A Minibinder for a Head-Tail Adaptor Protein

The binder covered a surface of the head-tail adaptor protein formed mainly by strands and loops, where hydrophobic patches lay among charged side chains and exposed backbone groups. Structures and outcomes alike were computed rather than measured, with each ranking based on a predicted interface.

Target sequence: MFKVNIGDLNKRIVIQKYITTQNENGFDIEEWIDYKAIRASMNNLWGKEFYAAKAVQAENTVEFIVRYSKDLKNINTKEYRIKTIKDKNATKEKDKYRYFDITFIDNIQYKNRWLKIKAIEVI

Starting binder, 70 residues: SDAALEARHRRLFAQYKRPIEKMSAEEKKAFARFIRENAPSLYQYLKANPEAKKLLGLEVFEAEEEAEEQ

Folding the sequences together gives this model.
Amino acid sequence: MFKVNIGDLNKRIVIQKYITTQNENGFDIEEWIDYKAIRASMNNLWGKEFYAAKAVQAENTVEFIVRYSKDLKNINTKEYRIKTIKDKNATKEKDKYRYFDITFIDNIQYKNRWLKIKAIEVI
Amino acid sequence: SDAALEARHRRLFAQYKRPIEKMSAEEKKAFARFIRENAPSLYQYLKANPEAKKLLGLEVFEAEEEAEEQ
């Protein structure tokens, strides 16, 4: 049986959505906007199953577990990514946040209780 | 959009090129299985990408397809 310890939901993440808008001049601008801030557990995917983790940085391939909610019903790997805080004191955005491309989403046992989101960090 | 997905795949493959160059044949097979299970759209991108097939070896993808058909 799949079980989640609420205390393990100790990481704050932001799910972002890719959108197209127009600037003042009528040109299309593609950007990531903050969609939902949520608590998650965050774990490495490589740690037990791929012993060659030395060749691939294990911390960059991760699994997030979040509580399901209706506004997460339609998230997908194509239009959504995850942002986390790296260094809140940094001045440049690239030094302040980590960004993860979502590669797989699993609604655990289709029960609308937990989502498992697998992701790879953009470096 | 499909353009964003394509850009993601190019970026992820670029991140893995140097690690893949350092992998043994067995590690390449394990990598391909891992990507298939955890990032299926990236797997299809790699399978269709000539540079990726050259780096990973054609037999990595052919062996996985035959195993799935069994």

On the binder's first helix, Arg8 and Arg11 formed salt bridges with target Asp101, Leu12 and Tyr16 rested against target Ile120, and Gln15 hydrogen-bonded to the end of the target chain. The second helix covered target Leu45, Trp46 and Phe50, and the third began at target Phe104. Each mutant was made from the best design so far, called the incumbent.

Arg8Lys, in the first helix, left the ranking about the same. Lysine lost the salt bridge to target Asp101 but still lay against it, kept a hydrogen bond to the backbone of target Thr77, and traded another from Tyr80 to Ile102. It seemed an adequate substitute, but the starting design remained the incumbent.

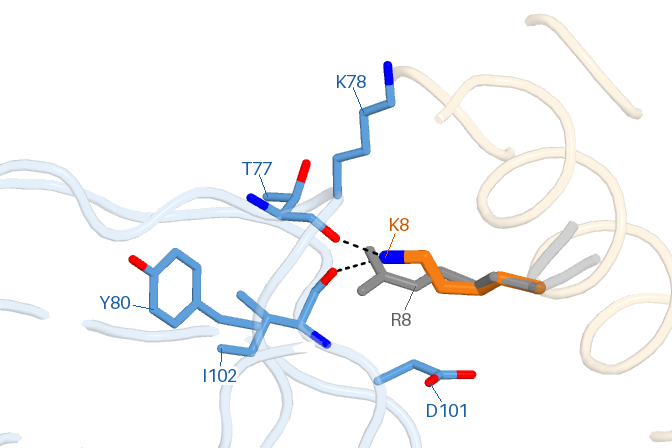
Arg8Lys, with the old side chain in gray, the new one in orange, and target residues including Thr77, Tyr80, Asp101 and Ile102 in blue. Throughout, dashed lines are the polar contacts of just the one model drawn; the text follows the consensus of the predictions, so the two can differ.

Tyr16Phe, farther along that helix, ranked better and was carried forward. Without its hydroxyl, the ring stayed against target Ile120 and lost contact with Val56. Phenylalanine suits a hydrophobic neighbor, but the contacts did not explain the gain.

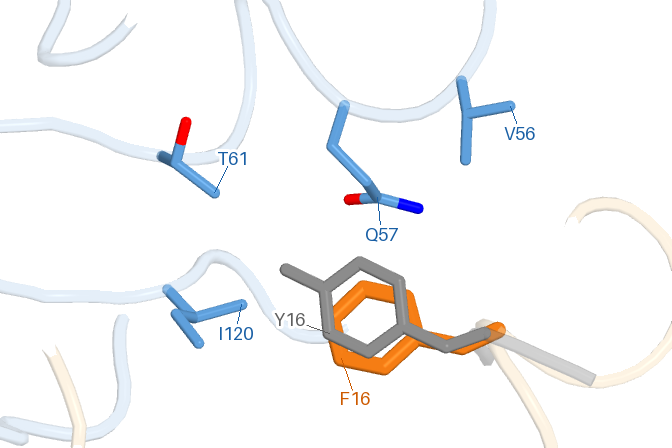
Tyr16Phe with target Val56, Gln57, Thr61 and Ile120.

Ser41Glu, in the third helix, was expected to help and joined the incumbent. Serine had no consistent partner, whereas glutamate hydrogen-bonded to target Thr77. The longer side chain probably brought an acceptor within reach of that loop.

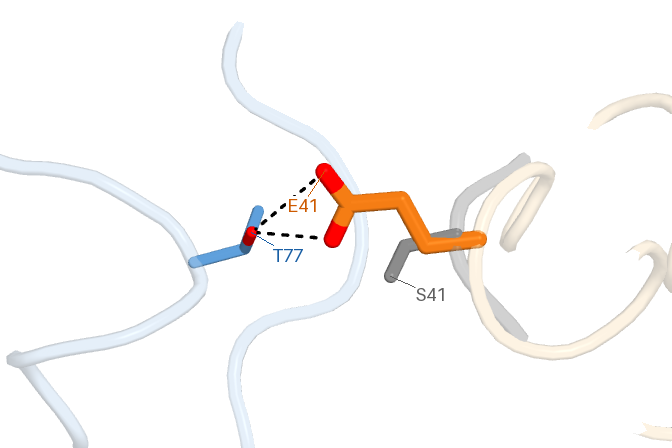
Ser41Glu with target Thr77.

Arg11Ala made little difference and was not kept. This first-helix swap removed a salt bridge to target Asp101 and contact with Val122, suggesting that both were dispensable here.

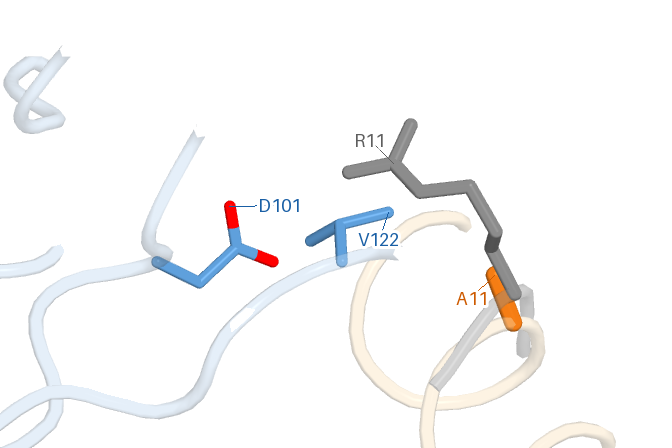
Arg11Ala with target Asp101 and Val122.

Asp2Gln, at the start of the first helix, ranked level with the incumbent, which stayed. The salt bridge to target Lys78 disappeared without replacement. Charge pairs often contribute little when water competes for both partners, as it may have here.

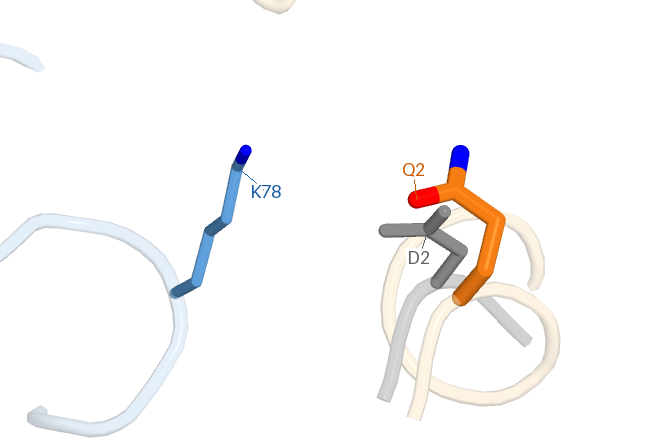
Asp2Gln with target Lys78.

Gln15Asn, in the first helix, ranked far worse. Glutamine had hydrogen-bonded to the backbone of target Glu121 and Ile123 while resting against Ile123, but asparagine held no lasting contact. It carries the same amide on a chain one carbon shorter, so reach was the likely problem.

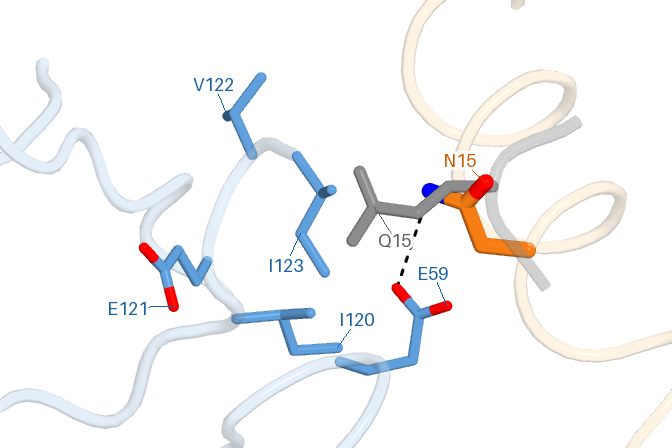
Gln15Asn with target Glu121, Val122 and Ile123.

The Gln15Thr swap was expected to hurt badly. Threonine lost both backbone bonds and found no stable partner. Its hydroxyl sits close to the main chain, probably too far from the target, and its branched shape is also less favorable in a helix.

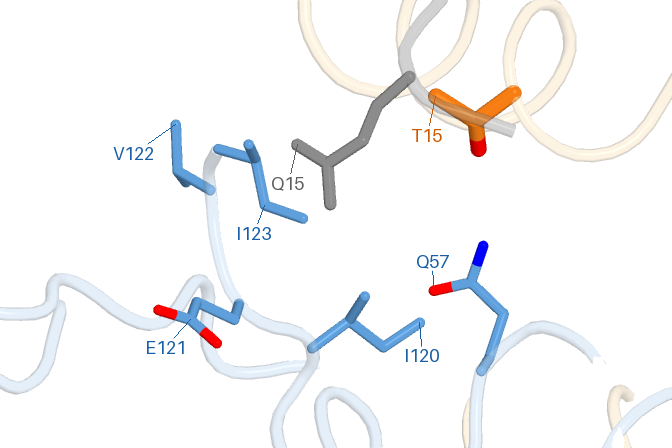
Gln15Thr with target Gln57, Glu121 and Ile123.

With Gln15Tyr, the design ranked far worse, so glutamine stayed. Tyrosine did reach the target, hydrogen-bonding to Asn60 and lying against Val122, but it made neither original backbone bond. Length alone was apparently insufficient without a well-placed amide.

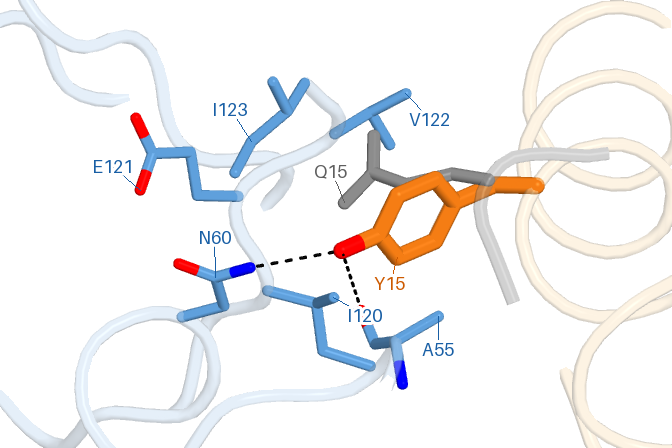
Gln15Tyr with target Asn60, Glu121, Val122 and Ile123.

Combining Arg8Lys with the second-helix swap Glu27Asp had no appreciable effect, and neither was kept. In this incumbent, Arg8 leaned on target Lys78 and bonded to the backbone of Thr77 and Lys78. Lysine bonded to the backbone of target Thr77 and Ile102 and leaned on Asp101. Binder Asp27 only grazed target Phe50, where glutamate had lacked a regular partner.

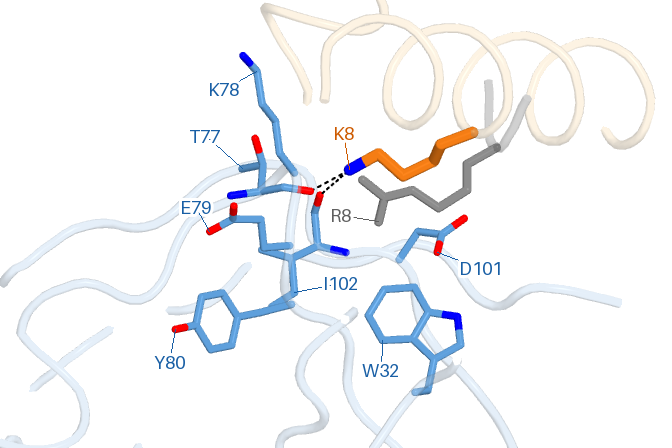
Arg8Lys with target Thr77, Lys78, Asp101 and Ile102.

The mutant carrying Asp2Glu and Glu37Lys ranked about the same, leaving the incumbent in place. Position 2 kept its charge but lost the salt bridge to target Lys78. Position 37, in the second helix, merely brushed target Lys118 with either side chain, which may be why reversing its charge was tolerated.

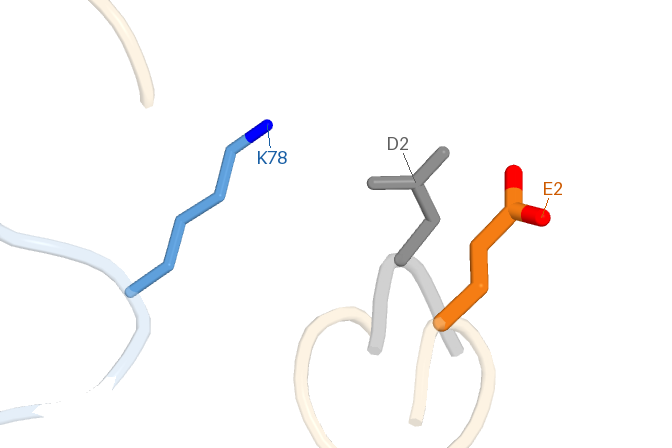
Asp2Glu with target Lys78.

Glu27Val was expected neither to help nor to hurt and was set aside. Valine made only a glancing contact with target Ala52, where glutamate had made no consistent one, and probably buried too little surface to matter.

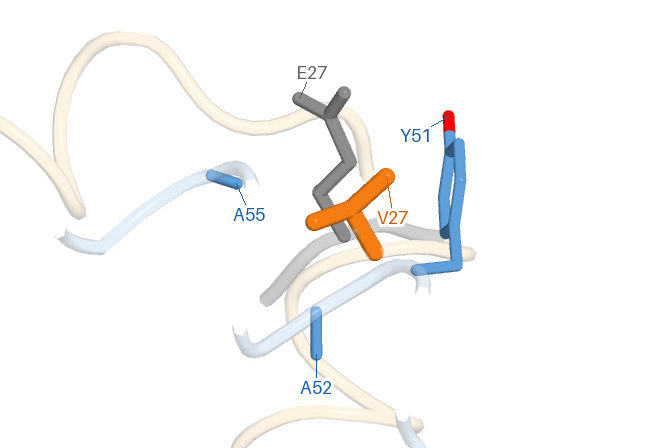
Glu27Val with target Tyr51, Ala52 and Ala55.

Together, the first-helix swaps Leu5Tyr and Phe16Tyr ranked better and became the new incumbent. Leu5 had touched target Lys78; Tyr5 kept that contact and added packing and a hydrogen bond with target Thr77. Position 16, back to its starting residue, stayed against target Ile120. Elsewhere, binder Ser1 gained a hydrogen bond to target Glu30, and binder Arg8 took over from Arg11 in the salt bridge to target Asp101 while losing its bond to Thr77. The contacts pointed toward Tyr5, but it was never tested alone on that incumbent.

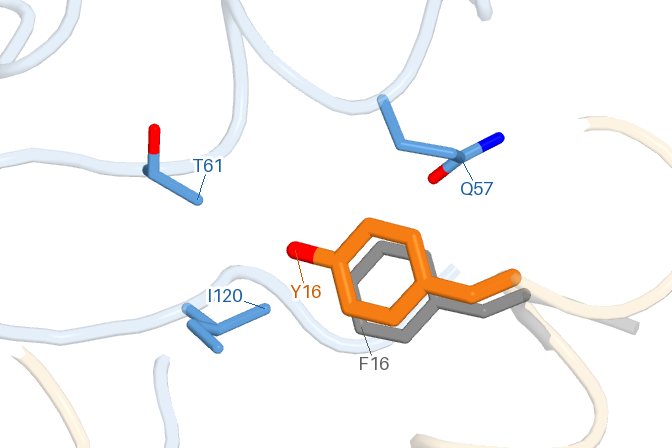
Phe16Tyr with target Gln57, Thr61 and Ile120.

Ala4Leu, early in the first helix, was expected to hurt and was dropped. Both side chains touched target Tyr18, but with leucine, binder Ser1 lost its bond to target Glu30, Tyr5 its packing on target Thr77, and Arg8 its contact with target Trp32. Although the arginines gained other contacts, the added bulk may have unsettled this end of the helix.

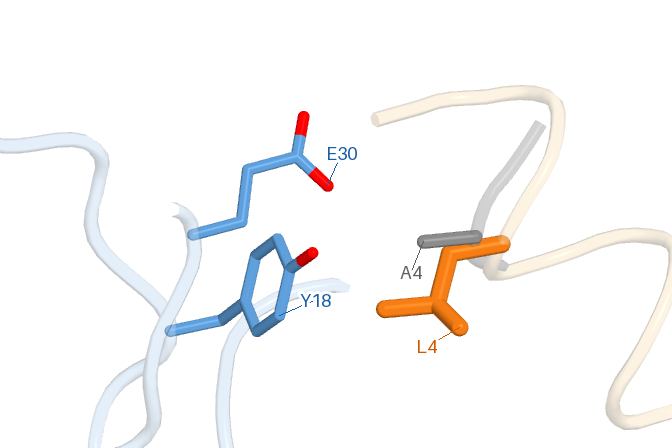
Ala4Leu with target Tyr18 and Glu30.

Pairing Glu37Asp with Leu42Glu ranked worse. Position 37 remained at the fringe of target Lys118. In the third helix, Leu42 had skimmed target Ile120, whereas glutamate lay against Thr103, and the contacts of binder Tyr5 and Arg8 shifted too. Partly burying a charge could have been costly, but the two swaps were not separated, and neither was kept.

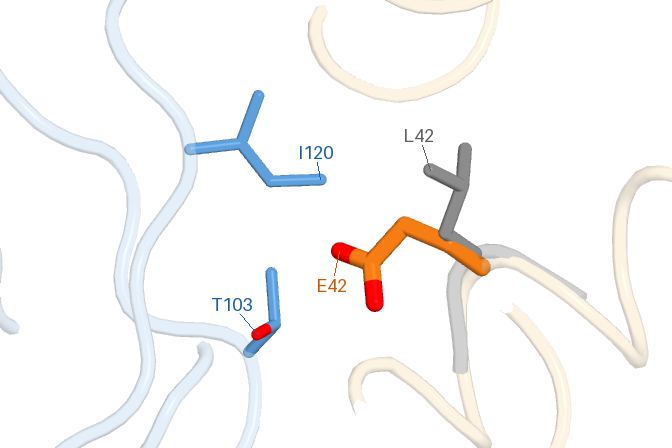
Leu42Glu with target Thr103 and Ile120.

Gln15Thr, now made on the incumbent containing Tyr5, again ranked far worse. A faint contact with target Gln57 replaced the backbone bonds to Glu121 and Ile123, and binder Ser1, Ala4 and Tyr5 also lost contacts. The design evidently still depended on its glutamine.

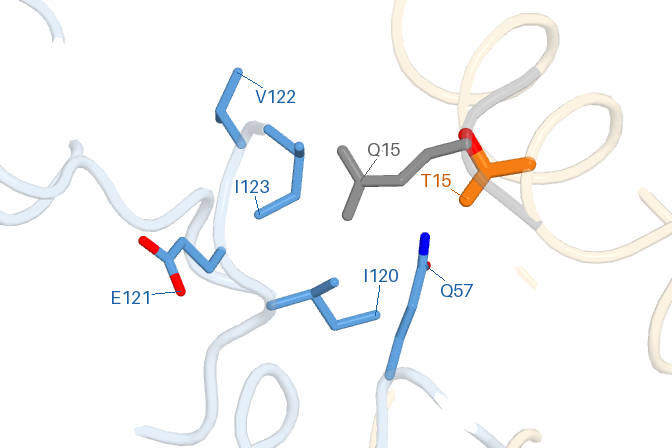
Gln15Thr with target Gln57, Glu121 and Ile123.

The combination of Tyr5Phe and Arg8Met was expected to hurt and was not retained. Phenylalanine still covered target Thr77 and Lys78 but lacked the hydroxyl to bond to Thr77. Methionine touched target Asp101 without arginine's salt bridge, its backbone bond to Lys78 or its contact with Trp32. Lost polar interactions were a plausible cause, though the cost could not be assigned to either swap.

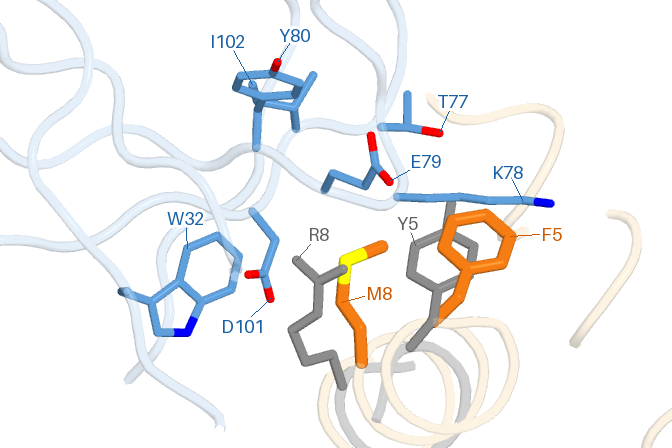
Arg8Met and Tyr5Phe with target Trp32, Thr77, Lys78 and Asp101.

Pro40Glu, at the start of the third helix, ranked far worse than the incumbent. Proline had sat against target Phe104, and glutamate made no lasting contact. A carboxylate is a poor partner for an aromatic face, and proline's rigidity may also have shaped the turn between the helices.

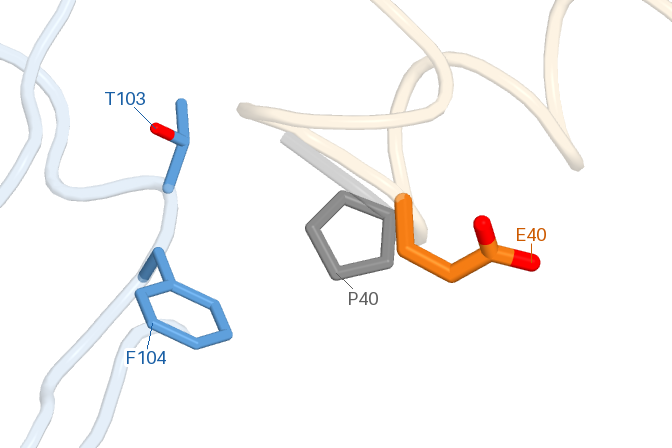
Pro40Glu with target Thr103 and Phe104.

Phe31Trp, in the second helix, ranked better and was carried forward. Phenylalanine had only just reached target Trp46, whereas tryptophan settled against Phe50. The larger ring presumably filled more of the space beside this hydrophobic loop.

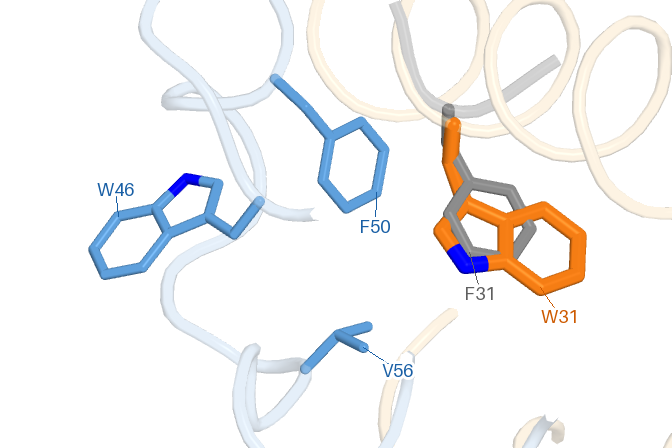
Phe31Trp with target Trp46, Phe50 and Val56.

Arg8Tyr was expected to hurt greatly and was rejected. Arginine had engaged target Trp32, the backbone of Lys78 and the charge of Asp101. The mutant could not be placed reliably on the target, so its contacts were unknown, but a rigid, neutral ring may fit poorly where flexible, positive side chains had served.

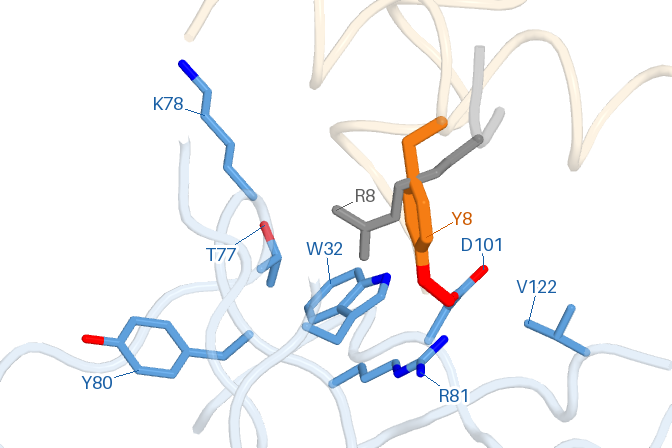
Arg8Tyr with target Trp32, Thr77, Lys78 and Asp101.

The best design overall carried Leu5Tyr, Phe31Trp and Ser41Glu, with Tyr16 restored. It ranked far better than the start, and its interface was predicted with confidence, although the bond from binder Glu41 to target Thr77 was no longer among its consistent contacts.

Final binder: SDAAYEARHRRLFAQYKRPIEKMSAEEKKAWARFIRENAPELYQYLKANPEAKKLLGLEVFEAEEEAEEQ

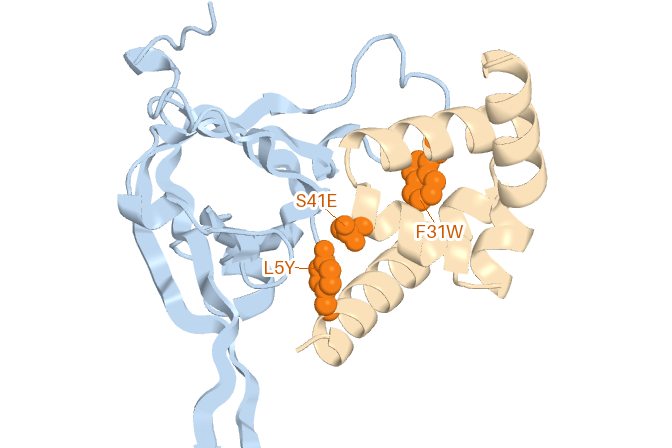
The final complex, with the target in pale blue, the binder in pale orange, and side chains that differ from the start as orange spheres.

Against this target, the predictions favored a binder with glutamine at 15 to reach the backbone of target Glu121 and Ile123, proline at 40 against target Phe104, and a long, positive side chain at 8 near target Asp101, where lysine had matched arginine in earlier designs. They also favored tryptophan at 31 against target Phe50, glutamate at 41 and, on the evidence of paired swaps, tyrosine at 5 beside target Thr77. Either tyrosine or phenylalanine served at 16. Binder Leu12, Phe34 and Asn38 lay in the interface but went untested, while positions 2, 11 and 27 tolerated the swaps tried. The predictions argued against shorter or aromatic replacements at 15, tyrosine at 8, added bulk at 4, glutamate at 40 and, less certainly, a negative charge at 42.